# Editing a minibinder against DinB

The target was the bacterial damage-inducible protein DinB.

Target sequence: MEINDINEFLDYYKKVRKRTLRLIKNIPADKIEWSYHPDKFTFGDLIRHLANTERYMYCENVCFRPSLYSGHGTEFADGYDNIVAYLNEKHQESLEVLSKITPEDLQKKCMTPGGVALRVWKWLRLMAEHEIHHRGQMYTYLGLLGETVPSIYGLTEQEMHANSIKQQQEAQQ

Starting binder: SSEDRFREAIEIARRAGDPEAAAILERALREHPGMLDYMLSINDDAVEGETDDPAERAHFLAFLVRLFLGP

Structure prediction before any mutation:
């Protein structure tokens, strides 16, 4: 679907971001740098990656400037509260930049870091898709994190032990 | 097949003198076989009407693989 009105796109994009923020609230603060593998992005890396691609890649490119994206490490924001504040800060900066895009600008081509000039509206649509993709990845991470402390039948080890003792007592009656 | 399309993109990148793109696509073929069609569909939509150059399309595909699937 082609984007021909920046305000309609931004209304949609703000909803995408709101859902991302709702998911991030479920991340335990002490797990913010957790990943299922040492070679893969942590939660923090993913969130900083979204903030930095939004502000320093997508926003710069649609303003007909080269990307300034330079990474996703803790040097940009370290710790749960700082990471969420950073995401929010870059989102507000990005909304200000993007709100100025005219219908004519949407039809112009911007150069991307991938070496192909794309219509601005295509690049913006891909920005939303990129966030939804990584939000799905974070959802999967939350599921895997739950598996690192599994319980059988929704019970803790202590609860299972107590149930076992009760069952033995009942069987002897 | 999506696997065949990735192998073709790898060869195009190599012949165009773009070994970094080829390496990224080779890793995706090996490590993300379930994501190949998904990445191709995003790339096809993005570059449609923007470029017909196979080398540019292969390079952009490698960029998308890095952007979406990470290091």
């Amino acid at each position: 679907m082609e984007i021909n009105d920046i305000n309609e796109f931004l209304d949609y994009y703000k909803k995408v971001r709101k859902r991302t923020l709702r998911l991030i609230k479920n991340i335990p603060a002490d797990k913010i740098e957790w990943s299922y593998h040492p070679d893969k992005f942590t939660f923090g890396d993913l969130i900083r990656h979204l903030a930095n691609t939004e502000r320093y890649m997508y926003c710069e490119n649609v303003c007909f400037r080269p990307s300034l994206y330079s990474g996703h490490g803790t040097e940009f924001a370290d710790g749960y509260d700082n990471i969420v504040a950073y995401l929010n800060e870059k989102h507000q900066e990005s909304l200000e930049v993007l709100s100025k895009i005219t219908p004519e600008d949407l039809q112009k081509k911007c150069m991307t870091p991938g070496g192909v000039a794309l219509r601005v509206w295509k690049w913006l649509r891909l920005m939303a898709e990129h966030e939804i993709h990584h939000r799905g990845q974070m959802y999967t991470y939350l599921g895997l994190l739950g598996e690192t402390v599994p319980s059988i039948y929704g019970l803790t080890e202590q609860e299972m032990h107590a149930n076992s003792i009760k069952q033995q007592q009942e069987a002897q009656q | 097949s999506s696997e065949d399309r990735f192998r073709e993109a790898i060869e195009i990148a190599r012949r165009a003198g773009d070994p970094e793109a080829a390496a990224i696509l080779e890793r995706a073929l090996r490590e993300h076989p379930g994501m190949l069609d998904y990445m191709l569909s995003i790339n096809d939509d993005a570059v449609e009407g923007e470029t017909d150059d196979p080398a540019e399309r292969a390079h952009f595909l490698a960029f998308l693989v890095r952007l979406f699937l990470g290091p």

All structures and outcomes here were computed, with effects judged at the predicted interface rather than measured.

Round 1. The edits were F to Y at position 63 and F to I at 68. In helix 4, F63 had touched the target's P113, G114 and W123, and F68 its L126, E129, H130 and H133. With both installed, the binder was predicted to be far inferior to the starting design. Y63 lost W123 and I68 reached only H133, so reduced packing probably explained it.

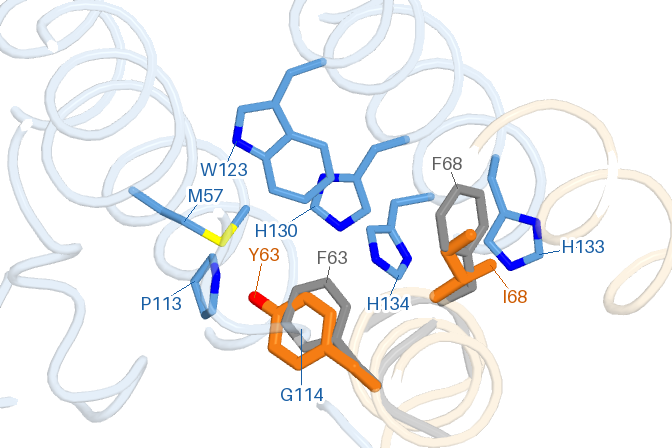
F68I and F63Y near the target's W123, H130 and H133, with old side chains gray, new ones orange and target residues blue. Dashes in these pictures mark polar contacts in a single prediction; the text counts only contacts that most of the models share.

Round 2. Next came E to T at position 48, H to N at 59 and F to M at 68. Loop residue E48 had made a backbone hydrogen bond with the target's K122, and H59 had rested on its G114. The set seemed binding-neutral in the model and was not kept. T48 preserved the bond, N59 hydrogen-bonded to G114's backbone, and M68 still covered H130 and H133. Flexible, nonpolar methionine may have partly replaced the ring.

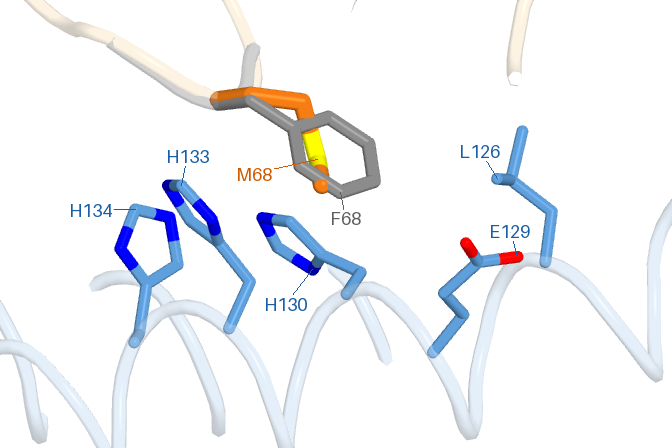
F68M with the target's L126, E129, H130 and H133.

Round 3. This round combined I to A at position 42, E to V at 56 and F to H at 68. I42, in helix 3, had lain against the target's E129, while E56 grazed its V116. Predicted binding was much lower. A42 lost steady contact and V56 added little. H68 reached the same target histidines as methionine had, but its polarity, or the trimming of I42, may have been costly.

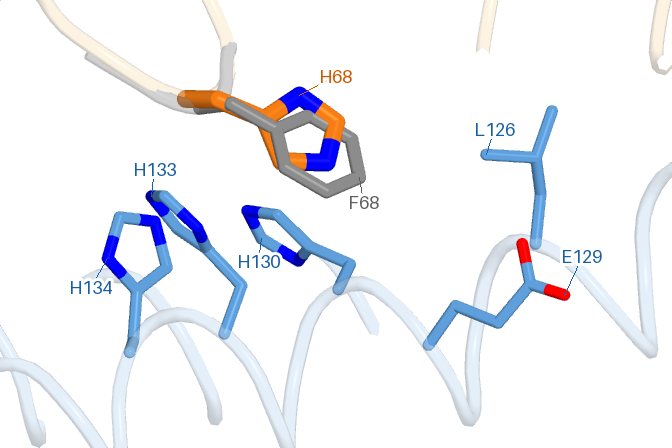
F68H beside the target's E129, H130 and H133.

Round 4. The edits were T to Y at position 51, a loop residue touching the target's V116, and F to Q at 68. The variant was predicted to bind far less strongly than the working design. No reliable pose emerged, so contacts could not explain why.

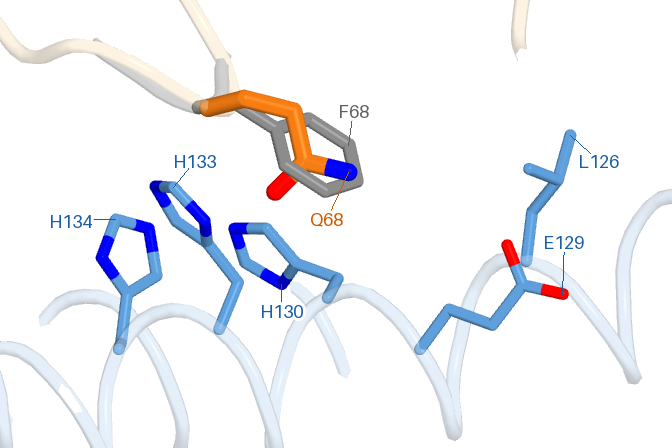
F68Q with the target's L126, H130 and H133.

Round 5. Helix 4 received F to Y at position 60 and L to H at 64. F60 had lain across the target's G114, V116 and L118, and L64 against its L126. This binder was expected to bind much less avidly. Y60 kept its contacts and added a hydrogen bond to the target's T112, but H64 scarcely reached L126, and the binder's I42 left E129. A polar ring plausibly suited that leucine poorly.

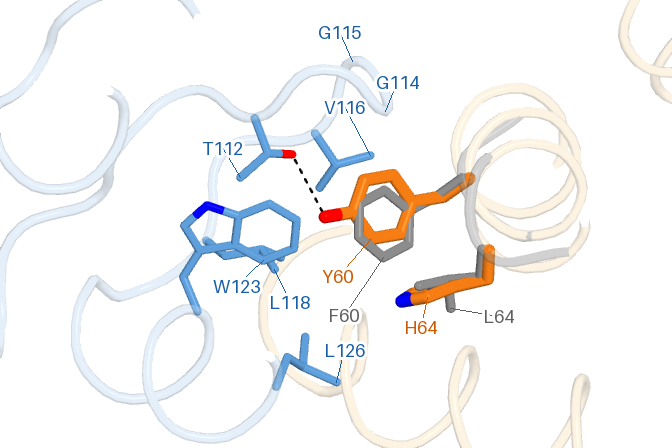
F60Y and L64H near the target's T112, V116, L118 and L126.

Round 6. The edits were Y to H at position 38, I to L at 42 and E to P at 48. Y38, in helix 3, had packed against and hydrogen-bonded to the target's H133; the others touched its E129 and K122. With these installed, the binder was predicted to be superior, and it became the working design. H38 only brushed H133, while L42 and P48 kept their predecessors' contacts. The binder's A46 gained the target's L118, F60 gained L126, and D45 moved its backbone bond from K122 to R125. Better seating may have helped, though no edit could be credited alone.

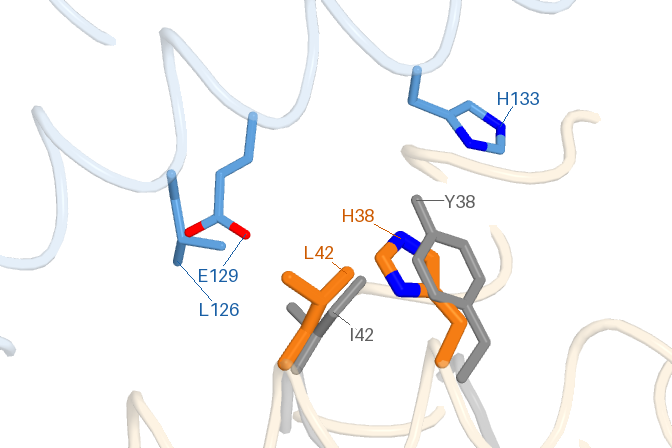
I42L and Y38H near the target's L126, E129 and H133.

Round 7. Then came D to L at position 45 and P back to E at 48, residues that made backbone hydrogen bonds with the target's R125 and K122, respectively. Modelled binding seemed unchanged, and the working design stayed. Both bonds survived, although the new packing by the binder's A46 and F60 disappeared. Reliance on backbone contacts probably made these positions tolerant.

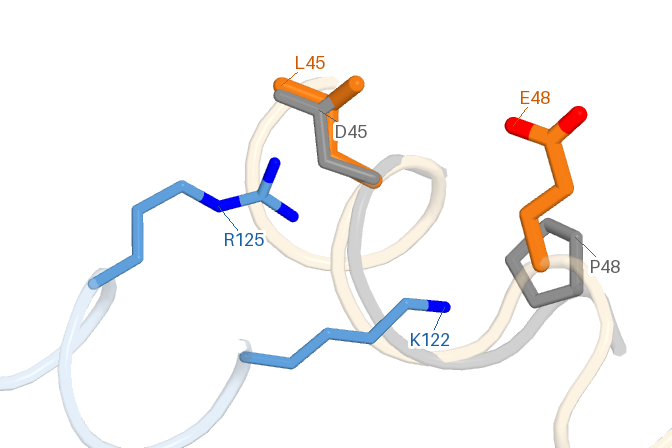
D45L and P48E beside the target's K122 and R125.

Round 8. The edits were E to S at position 50 and L to Y at 67. Loop residue E50 had formed salt bridges with the target's K109, R119 and K122; L67, in helix 4, had touched its M57 and H130. Predicted binding fell sharply. S50 lost the bridges, and the binder's A46 and P48 let go of K122. Y67 reached the target's H49, T53 and Y69 but stopped packing against H130. Removing the charge from that basic patch was a likely cost.

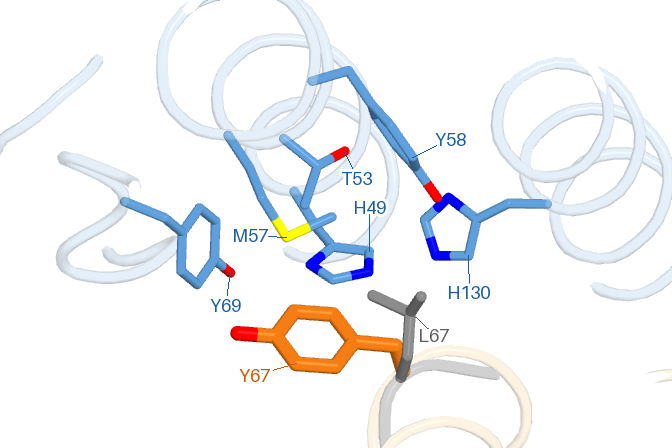
L67Y among the target's H49, T53, M57, Y69 and H130.

Round 9. This round paired F to K at position 68 with P to A at 71. The terminal P71 had rested on the target's F41 and made a backbone bond with its K40. The variant was computed to bind much less strongly than the working design. K68 packed only against the target's H133, and A71 had no lasting contact, suggesting that the binder's tail had lost nonpolar support.

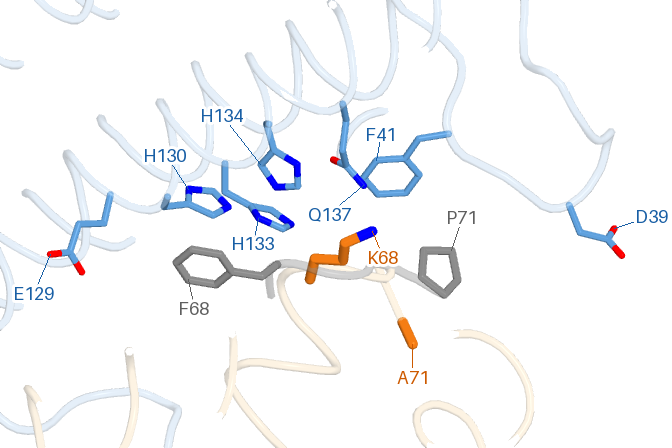
F68K and P71A near the target's F41, H130 and H133.

Round 10. The edits were E to I at position 56, F to T at 63 and L to H at 67, whose old side chains met the target's V116 (lightly), P113, G114 and W123, and M57 and H130, respectively. The binder was expected to bind far less avidly. I56 packed against V116 and H67 hydrogen-bonded to the target's Y58, but T63 retained only G114. Those gains apparently could not offset losing the large ring.

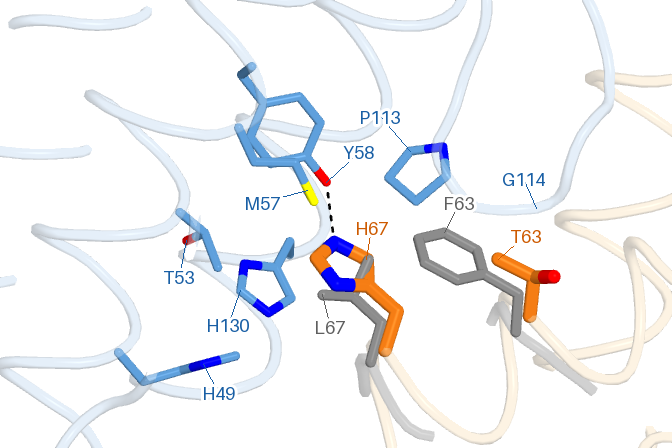
L67H and F63T near the target's M57, Y58, P113 and G114.

Round 11. Next were H to E at position 32, a loop residue without steady target contact, and M to Q at 35, which skimmed the target's H133 from helix 3. With both installed, the binder was predicted to be superior, and the pair was carried forward. Neither new residue gained contacts, though the binder's H38 now packed against H133. Any benefit was probably indirect; the contacts explained little.

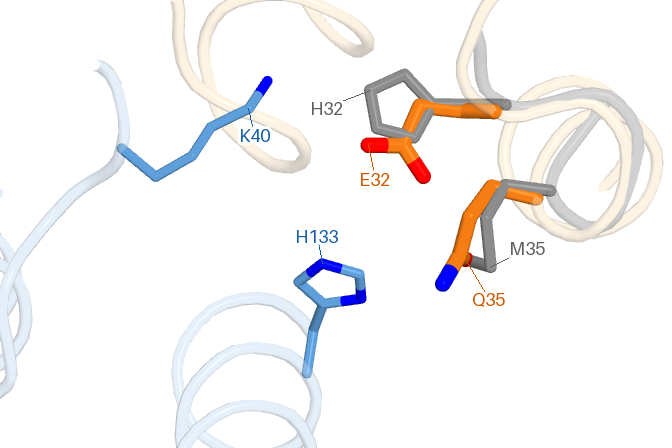
M35Q and H32E with the target's K40 and H133.

Round 12. Helix 4 took F to L at position 60, F to W at 63 and L to F at 64. The old residues had together covered the target's P113, G114, V116, L118, W123 and L126. The set seemed to hurt predicted binding badly, and no dependable pose was found. All were still hydrophobic, so shape presumably mattered too.

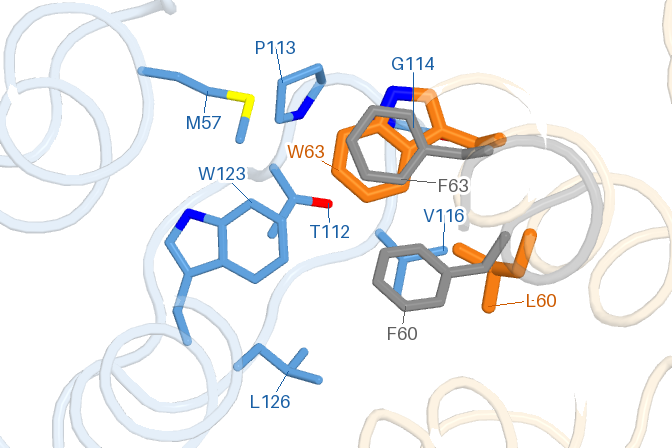
F63W and F60L near the target's P113, V116, W123 and L126.

Round 13. The edits were E to R at position 8, in helix 1 with no steady target contact, and E to D at 50, in the target's basic patch. Predicted binding was lower. D50 kept the salt bridges to the target's K109, R119 and K122 but no longer packed against K122. The shorter side chain may have fitted less well, though R8 could also have contributed.

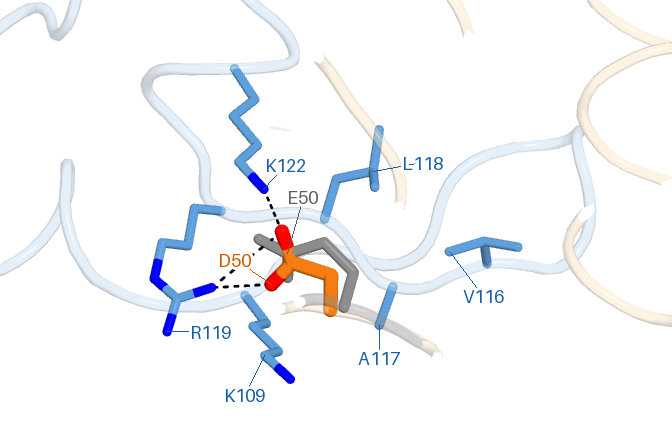
E50D with the target's K109, R119 and K122.

Round 14. E to D at position 50 returned, alongside A to K at 46. A46, in helix 3, had touched the target's L118 and made a backbone bond with its K122. The variant was predicted to bind far less strongly than the working design. K46 lost both interactions, D50 bridged only to K122, and the binder's H38 and L42 lost their packing. The steeper fall than in round 13 suggested that a long, positive side chain was unwelcome beside K122.

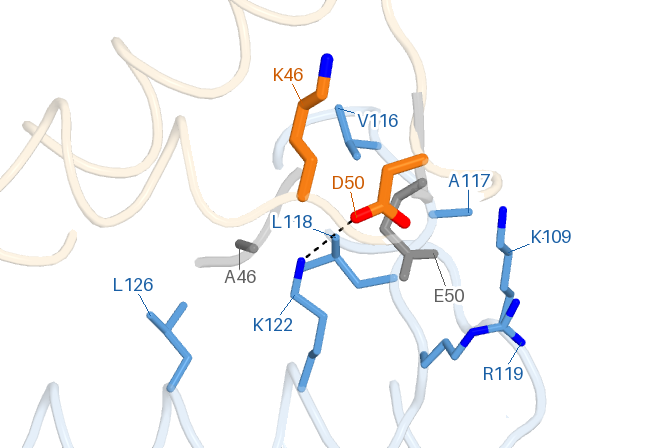
E50D and A46K near the target's K109, L118, R119 and K122.

Round 15. The edits were H to Y at position 59, L to H at 67 and P to W at 71. H59 had grazed the target's G114 and G115, L67 had touched its M57 and H130, and P71 its K40 and F41. This binder was expected to bind less avidly. Y59 settled against the glycines and H67 again bonded to the target's Y58, but W71 lost F41 and the binder's L42 left E129. Those losses may have outweighed the gains.

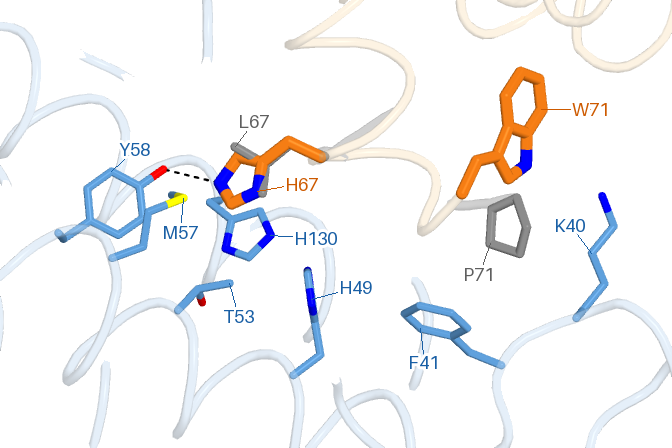
L67H and P71W near the target's F41, M57, Y58 and H130.

Round 16. This round paired L to I at position 67, beside the target's M57 and H130, with F to L at 68, against its L126, E129, H130 and H133. With both installed, the binder was predicted to be inferior. I67 lost M57, and L68 lost L126 and E129. Even these conservative swaps apparently filled the site less well.

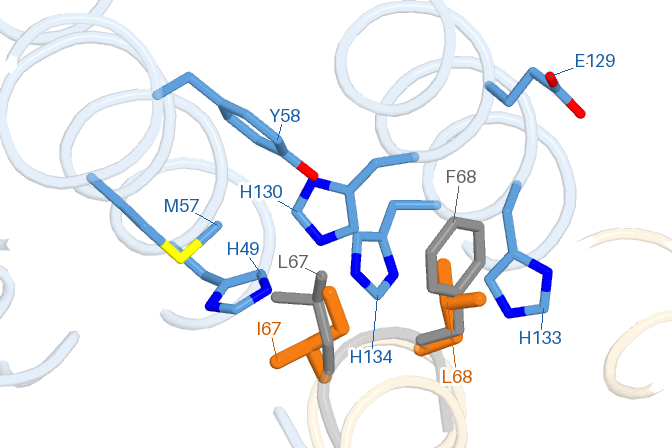
F68L and L67I near the target's M57, E129, H130 and H133.

The best design, predicted to bind better than the start and with a confidently modelled interface, carried the edits of rounds 6 and 11: E32, Q35, H38, L42 and P48.

Final binder: SSEDRFREAIEIARRAGDPEAAAILERALREEPGQLDHMLSLNDDAVPGETDDPAERAHFLAFLVRLFLGP

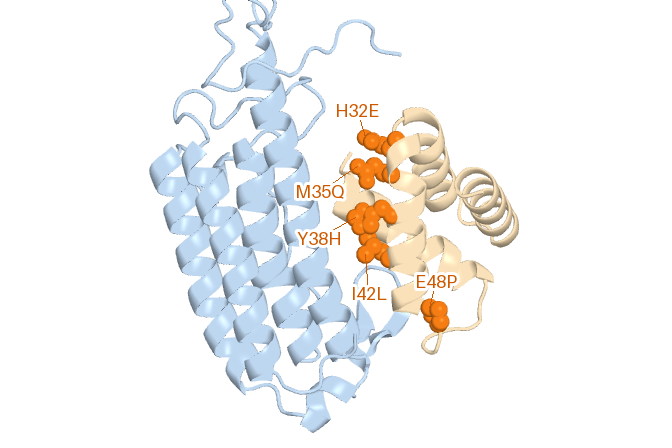
The final complex, with the target pale blue, the binder pale orange and side chains differing from the start as orange spheres.

The predictions favor a closely fitted nonpolar face on the binder's helix 4: F60 over the target's V116 and L118, F63 against P113 and W123, L64 on L126, L67 between M57 and H130, and F68 spanning L126 to H133. Only the set containing methionine held level when F68 was replaced. They also favor glutamate at binder position 50 for the target's K109, R119 and K122, a small residue at 46, leucine at 42 against E129, and proline at 71 against F41. Binder positions 45 and 48, which bond through the backbone, appear more forgiving.

Because edits always came in groups, these preferences are inferences. The modelled results argue against polar or reshaped side chains on the nonpolar face, positive charge beside the basic patch, and giving up existing packing for a new hydrogen bond.